Mutating a nanobody against a putative restriction endonuclease domain

The target was a putative restriction endonuclease domain-containing protein from Oscillatoriales, possibly just one domain of it.

Target sequence: MSLHFARLKTIEKRQQYEQRGIREYWIVDPQARVVMLMVLVNGSYQATEFTGNQQIISRTFPELKLTAEQVLEAA

Its site spanned a strand segment (E24 to D29), a helical face carrying K9, K13, Y17 and R20, and the loop and helix from T60 to A75.

Starting nanobody: QVQLVESGGGLVQAGGSLRLSCAASGYTSDNYMSGWFRQAPGKEREGVAAMLIRNGFALYADSVKGRFTISRDKGKNTVYLQMDSLKPEDTATYYCAAMMFTIFELGEIQWGQGTQVTVSS

This is the structural model for those sequences.
């Protein structure tokens, strides 16, 4: 499956989540070693990338000190 | 469809203990995070503890460190919250939550219906 198809599936999922009003979702990419948080702001998603020992800033888990590498090591 | 069922809530005296269970169905892999949130009346829901299920890495809010322990039984797809040295301020509805990890797919957080924990002085 080419990288182009993977990007198309991500776009479709975002559009579905926008329609459902999903407030936050994550994209975890172990190959690129990145965790991306998608946060719904005024009807569209804003993306923030986290890598390495950066703490993930999540409205769902604000009290839990979780780093990108901890997520990626479990992914 | 993922479904989460909490159990184990109740009324307990300060200093006592309770053990919450959260059984998950509909997961096909261990590539997810699961944990507990709580909400007291008039307050915002807050995270209490979470676990990355594949490797067992556990996280705790500062307010519960040393008193609460999250654990899992992968064979039953169940997470537990052992709550010791309970205080009246731990009184809340406790919600189980779970979220899958995959490349190019991350579902919304799935929530249980909640179980009440009341700690009397």
């Amino acid at each position: 499956m080419s990288l182009h198809f993977a990007r198309l599936k991500t776009i479709e999922k975002r559009q579905q989540y926008e329609q459902r009003g999903i407030r936050e979702y994550w994209i975890v990419d172990p190959q690129a070693r990145v965790v991306m948080l998608m946060v719904l702001v005024n009807g569209s998603y804003q993306a923030t990338e986290f890598t390495g020992n950066q703490q993930i800033i999540s409205r769902t888990f604000p009290e839990l000190k979780l780093t990108a590498e901890q997520v990626l090591e479990a992914a | 469809q993922v479904q989460l069922v909490e159990s184990g809530g109740g009324l307990v005296q300060a200093g006592g203990s309770l053990r919450l269970s959260c059984a998950a169905s509909g997961y096909t892999s261990d590539n997810y995070m699961s944990g507990w949130f709580r909400q007291a009346p008039g307050k915002e829901r807050e995270g209490v503890a979470a676990m990355l299920i594949r490797n067992g890495f556990a996280l705790y809010a500062d307010s519960v460190k040393g008193r609460f322990t999250i654990s899992r039984d992968k064979g039953k797809n169940t997470v537990y919250l052992q709550m010791d040295s309970l205080k009246p301020e731990d009184t809340a509805t406790y919600y189980c939550a779970a979220m899958m990890f995959t490349i190019f797919e991350l579902g919304e957080i799935q929530w249980g219906q909640g179980t009440q924990v009341t700690v009397s002085s």

Numbering is sequential along each chain, not an antibody scheme. All structures and outcomes here were predicted by a model, and none was tested experimentally. Each candidate mutated the parent sequence, the best nanobody so far, and was compared with it.

1. The candidate changed N to D at position 31, M to W at 33, L to I at 52 and L to V at 59. It was predicted to bind more weakly. All four original residues had touched the target, with binder M33 against target W26 and F61, but the mutant had no reliable placement to compare.

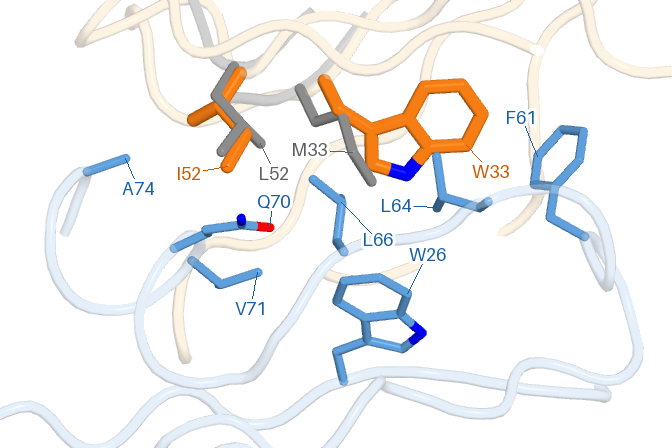
Binder L to I at 52 and M to W at 33 near target W26, F61 and Q70, with old side chains gray, new ones orange and target residues blue. The close-ups each come from a single predicted structure, whose polar contacts are dashed; the description keeps to bonds found in a majority of the models.

2. Mutating R to F at position 54 and N to F at 55 gave a far inferior score. These CDR2 residues had hydrogen-bonded to the backbone of target A75 and touched A74, respectively. Phenylalanine's ring cannot donate such a bond, though without a trustworthy pose the cause remained uncertain.

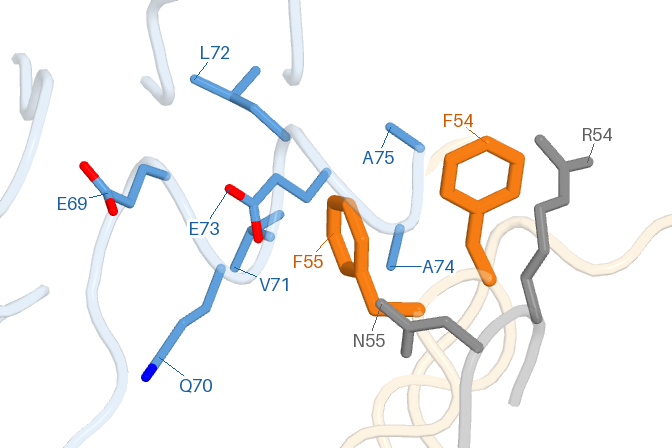
Mutations to F at 54 and 55, overlaid on the parent's pose near target A74 and A75.

3. With Y to L at position 32 and E to Y at 105, the candidate was expected to be a stronger binder and became the parent sequence. In CDR1, binder L32 reached target A74, where tyrosine had made no steady contact. In CDR3, position 105 traded a salt bridge with target K13 for packing on V28 and P30 and a backbone hydrogen bond with V28. Either mutation could have helped.

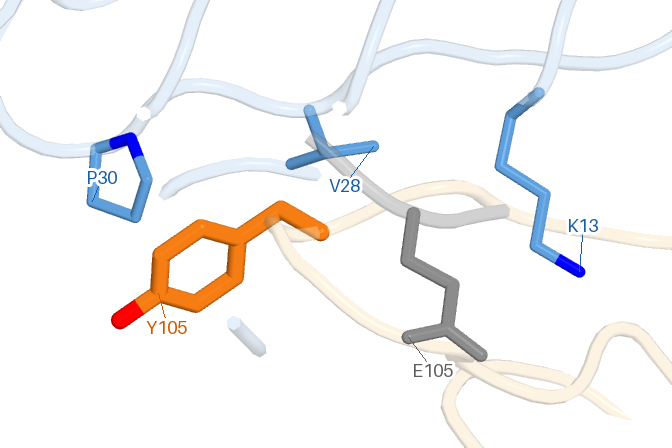
E to Y at 105, with target K13, V28 and P30.

4. Changing F to T at position 57, I to R at 103, F to T at 104 and Y to A at 105 was inferior by the score. Binder A105 kept the backbone bond but lost the ring's packing, while T57 and T104 covered less surface. Binder R103 lost target K9 and K13, perhaps through charge repulsion.

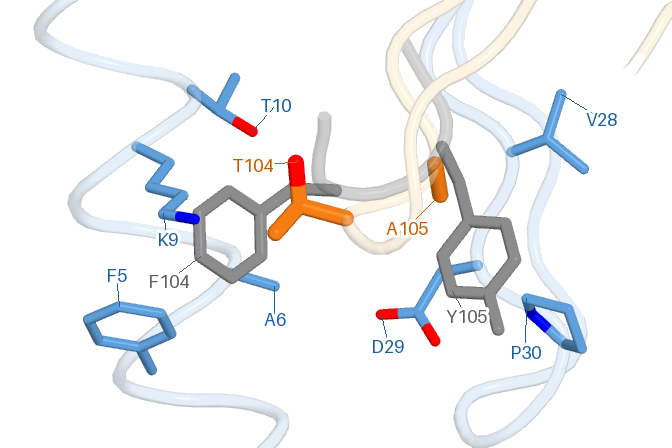
Y to A at 105 and F to T at 104, with target K9, V28 and P30.

5. L to F at position 52 with L to H at 106 weakened predicted binding. Binder F52 added target V71 and H106 added T10 and Y17, but binder M33 lost target W26 and I103 lost K9. The new rings may have disturbed packing elsewhere.

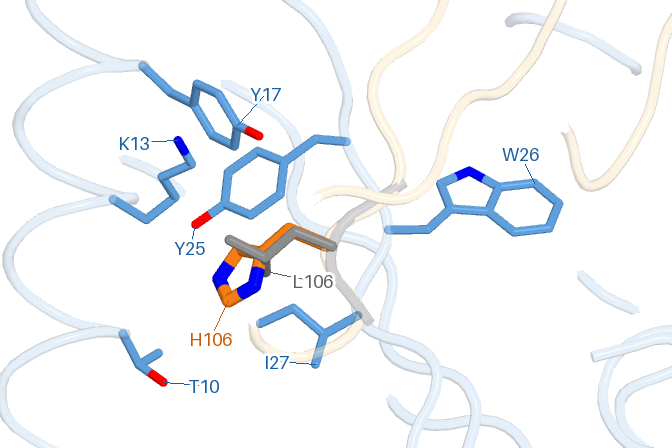
L to H at 106, with target T10, K13 and Y17.

6. The candidate carrying R to V at position 54, T to I at 102, F to G at 104 and E to S at 108 was expected to be a much weaker binder. No dependable pose emerged. Gone were the arginine that bonded to target A75, the ring against M1, A6 and K9, and the charge paired with R20.

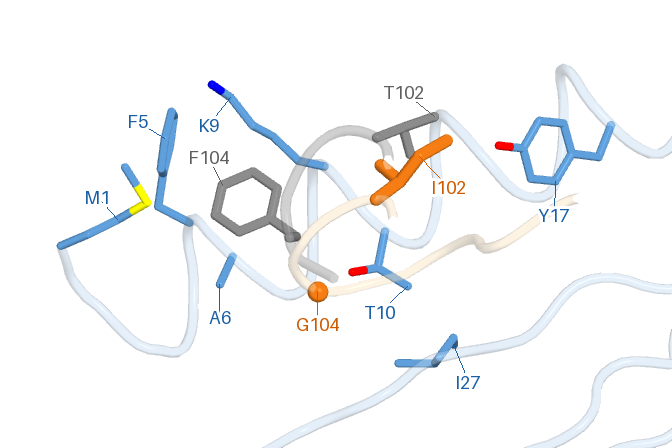
F to G at 104 and T to I at 102, overlaid on the parent's pose near target K9 and Y17.

7. F to R at position 57, F to D at 104, E to T at 108 and I to A at 109 left the score about unchanged, so the parent sequence stayed. Binder R57 and A109 kept their predecessors' partners, D104 retained only target K9, and the salt bridge to R20 vanished. Binder F37 gained target P62, but the contacts did not clearly explain the tie.

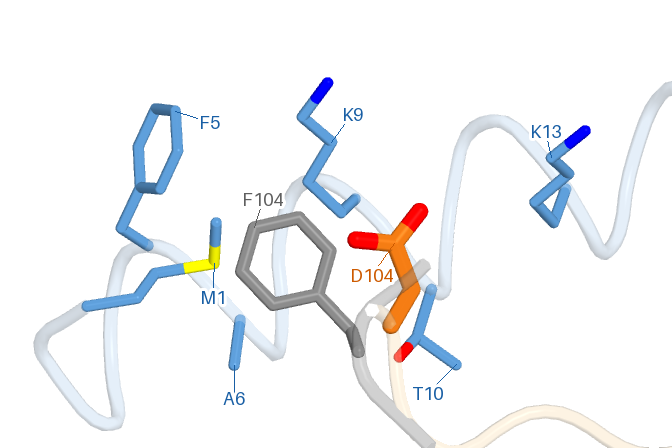
F to D at 104, with target A6 and K9.

8. After R to G at position 54, F to Y at 101, F to M at 104 and E to N at 108, predicted binding was weaker. The hydrogen bond to target A75 and salt bridge to R20 disappeared, binder Y101 only grazed target V28, and M104 kept just A6. New contacts from binder L32 and N55 apparently did not compensate.

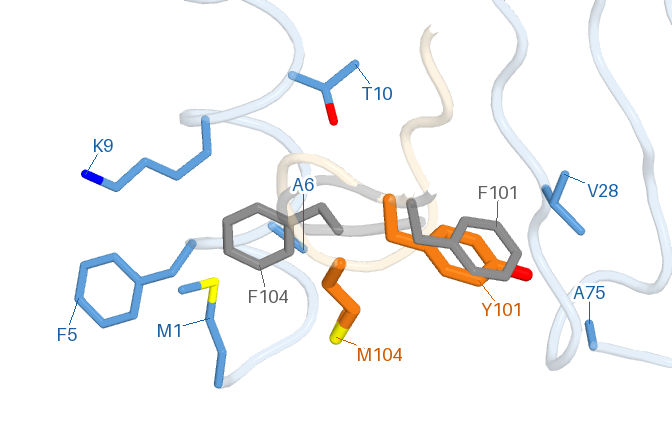
F to M at 104 and F to Y at 101, with target A6 and V28.

9. The mutations L to F at position 59, F to L at 104, Y to D at 105 and E to S at 108 scored below the parent sequence. Binder F59 added target K65 and Q70, but CDR3 lost its backbone bond with V28, its salt bridge with R20 and some helix packing, which probably mattered more.

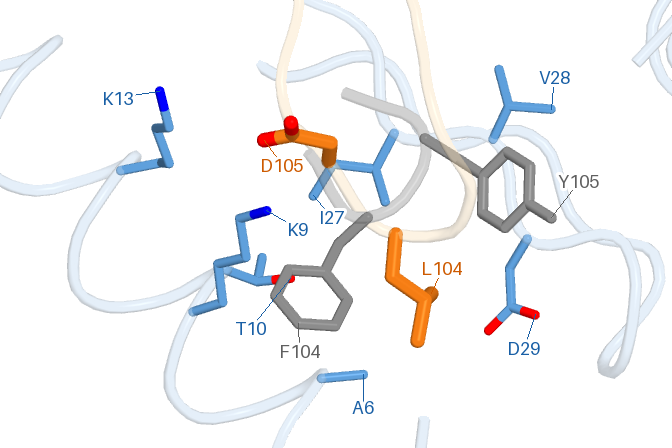
F to L at 104 and Y to D at 105, with target A6, K9 and V28.

10. L to M at position 32 with L to T at 52 was predicted to bind far more weakly, and the model could not place it confidently. Both leucines had touched target A74, and binder L52 also L66 and Q70. Small, polar threonine may have suited this largely nonpolar patch poorly.

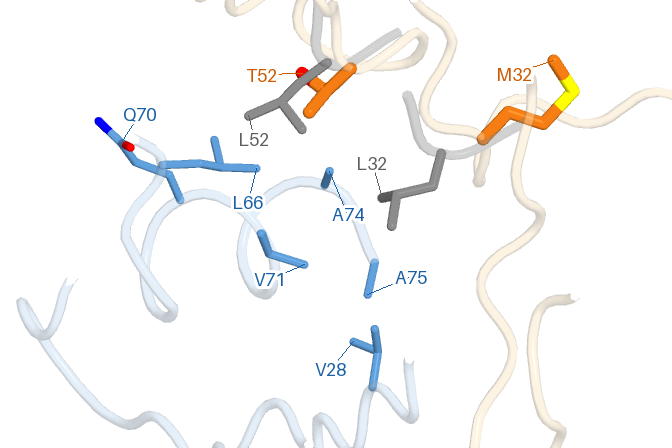
L to T at 52 and L to M at 32, with target L66, Q70 and A74.

11. Changing A to G at position 50 and R to L at 54 was far inferior by the score, with no credible pose. Binder A50 had only brushed target L64, so suspicion fell on losing R54's hydrogen bond to target A75.

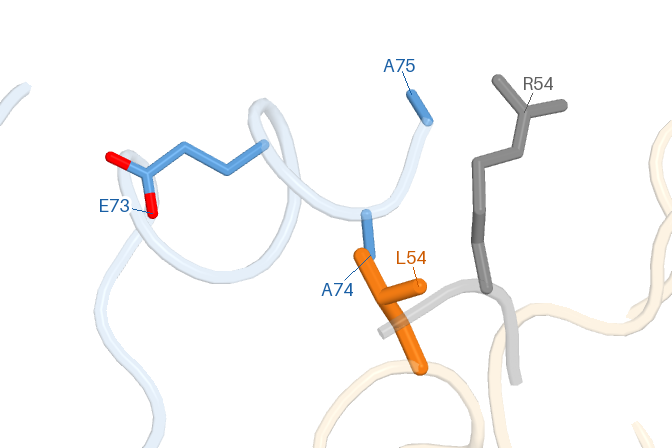
R to L at 54, with target E73, A74 and A75.

12. F to V at position 101 and G to L at 107 made no clear difference to the score and were not kept. Binder V101 lost target V28, while L107 picked it up and preserved the backbone bond with W26. One contact may have replaced the other.

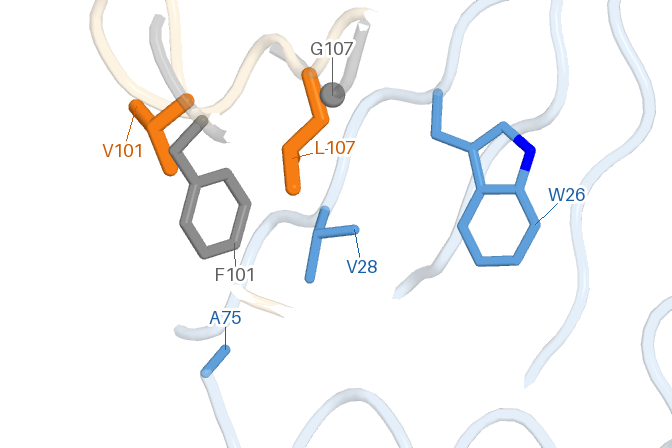
G to L at 107 and F to V at 101, with target W26 and V28.

13. With L to T at position 106 and G to A at 107, the candidate was predicted to bind more tightly and became the parent sequence. Binder T106 exchanged target K13 and I27 for Y17, keeping Y25, and L32 gained target V71 and A75. Binder A107 retained the backbone bond with target W26 and, being less flexible than glycine, may have steadied the loop.

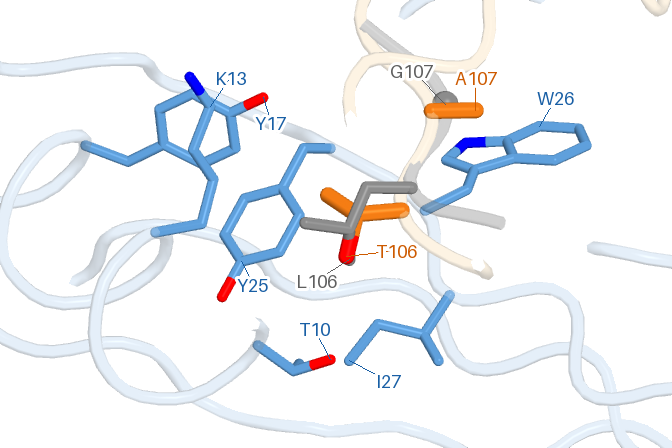
L to T at 106 and G to A at 107, with target Y17, Y25 and W26.

14. M to I at position 33 and F to D at 104 produced an inferior score. Binder I33 held target W26 and F61 but lost L66, while D104 gave up M1, F5 and A6, keeping K9. A charge opposite that lysine seemed no improvement on a ring.

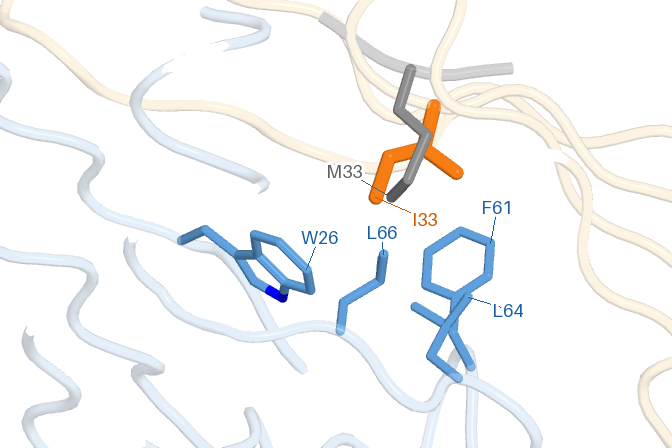
M to I at 33, with target W26, F61 and L66.

15. A candidate with R to F at position 54, L to T at 59, M to T at 99 and F to W at 101 was expected to be a far weaker binder. Its pose was unreliable. Besides removing the arginine, it put polar threonines where nonpolar side chains had covered target L66, W26 and F61.

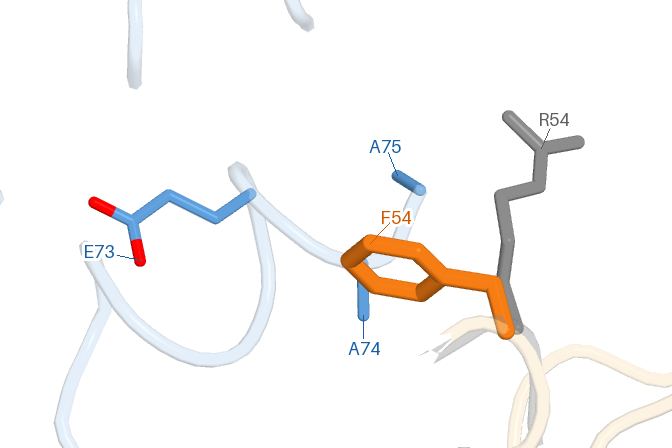
R to F at 54, overlaid on the parent's pose near target A74 and A75.

16. F to W at position 57 with E to Q at 108 was predicted to bind more weakly. Binder W57 scarcely reached target Q70, where phenylalanine had packed. Neutral Q108 kept a hydrogen bond to target Y17 but lost the R20 salt bridge, a plausible part of the cost.

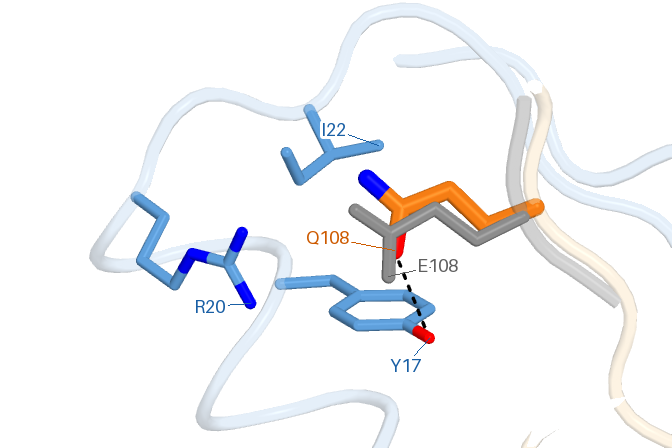
E to Q at 108, with target Y17, R20 and I22.

17. Mutating L to I at position 32, A to M at 107, E to V at 108 and I to T at 109 scored far below the parent sequence. Binder M107 added packing on target W26 and V28, but V108 lost both polar bonds. Binder I32 and T109 made only faint contacts around target A75 and F61, so the losses probably accumulated.

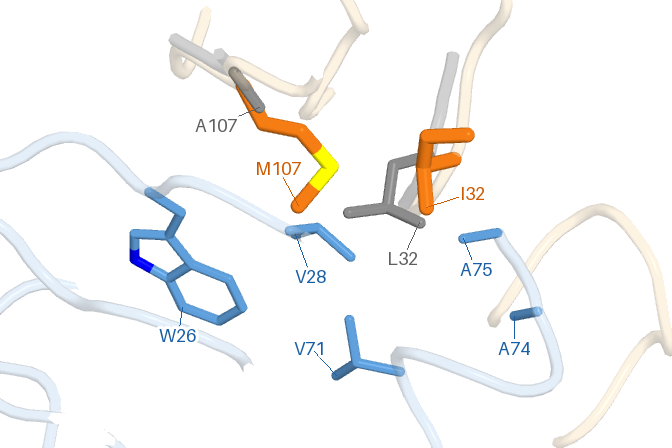
A to M at 107 and L to I at 32, with target W26, V28 and A75.

18. The combination of M to I at position 33, M to L at 99, Y to N at 105 and T to I at 106 was superior by the score and became the parent sequence. Binder I33 and L99 kept only target W26, and N105 lost P30 but preserved the backbone bond with V28. Binder I106 added target T10 and K13 to Y17 and Y25, and binder E46 no longer sat near the like-charged target E63. Either change may have helped, but no mutation was isolated.

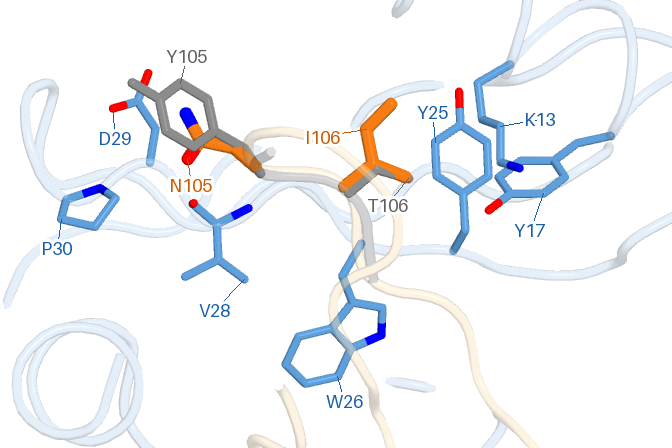
Y to N at 105 and T to I at 106, with target K13, Y17 and V28.

19. With F to L at position 101 and N to Y at 105, the candidate was expected to be a weaker binder. Binder Y105 regained target P30, but L101 lost V28, I103 lost K13 and E108 lost its salt bridge to R20. The restored ring evidently did not offset these losses.

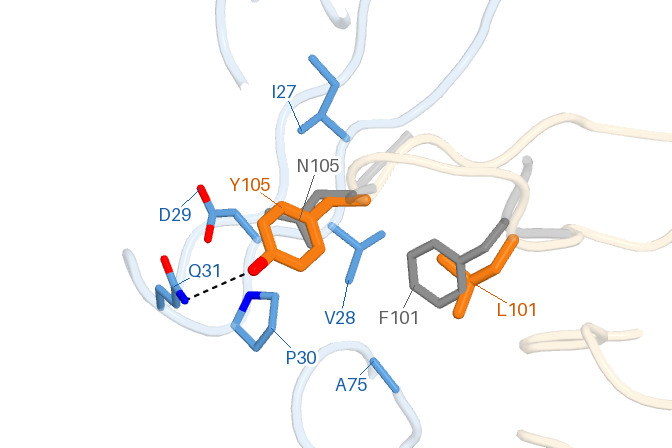
N to Y at 105 and F to L at 101, with target V28 and P30.

Candidate 18 was the best overall, far superior to the start by the score, with a moderately confident predicted interface. It differed from the start by carrying L32, I33, L99, N105, I106 and A107.

Final nanobody: QVQLVESGGGLVQAGGSLRLSCAASGYTSDNLISGWFRQAPGKEREGVAAMLIRNGFALYADSVKGRFTISRDKGKNTVYLQMDSLKPEDTATYYCAALMFTIFNIAEIQWGQGTQVTVSS

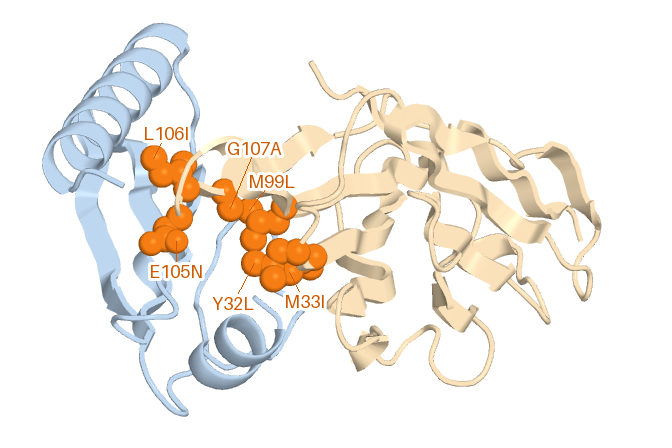
The final complex, with the target pale blue, the binder pale orange and mutated side chains as orange spheres.

The predictions favored a CDR3 whose backbone bonded to target V28 and W26 through binder positions 105 and 107, with asparagine or tyrosine at 105 and alanine at 107. Around it, they favored nonpolar binder residues: I33 and L99 on target W26, F101 on V28, I109 by F61, and I103, F104 and I106 against the helix, where lysines offer hydrocarbon stems as well as charge. Binder E108 supplied a negative partner for target R20, while leucines at 32, 52 and 59 covered the patch from target L64 to A75.

The predictions argued against replacing binder L52 or R54, since every such candidate scored lower, although R54 had no steady contact in the final model. Replacing F101, F104 or E108 never improved a candidate either. Because mutations always came in groups, these preferences remain inferences.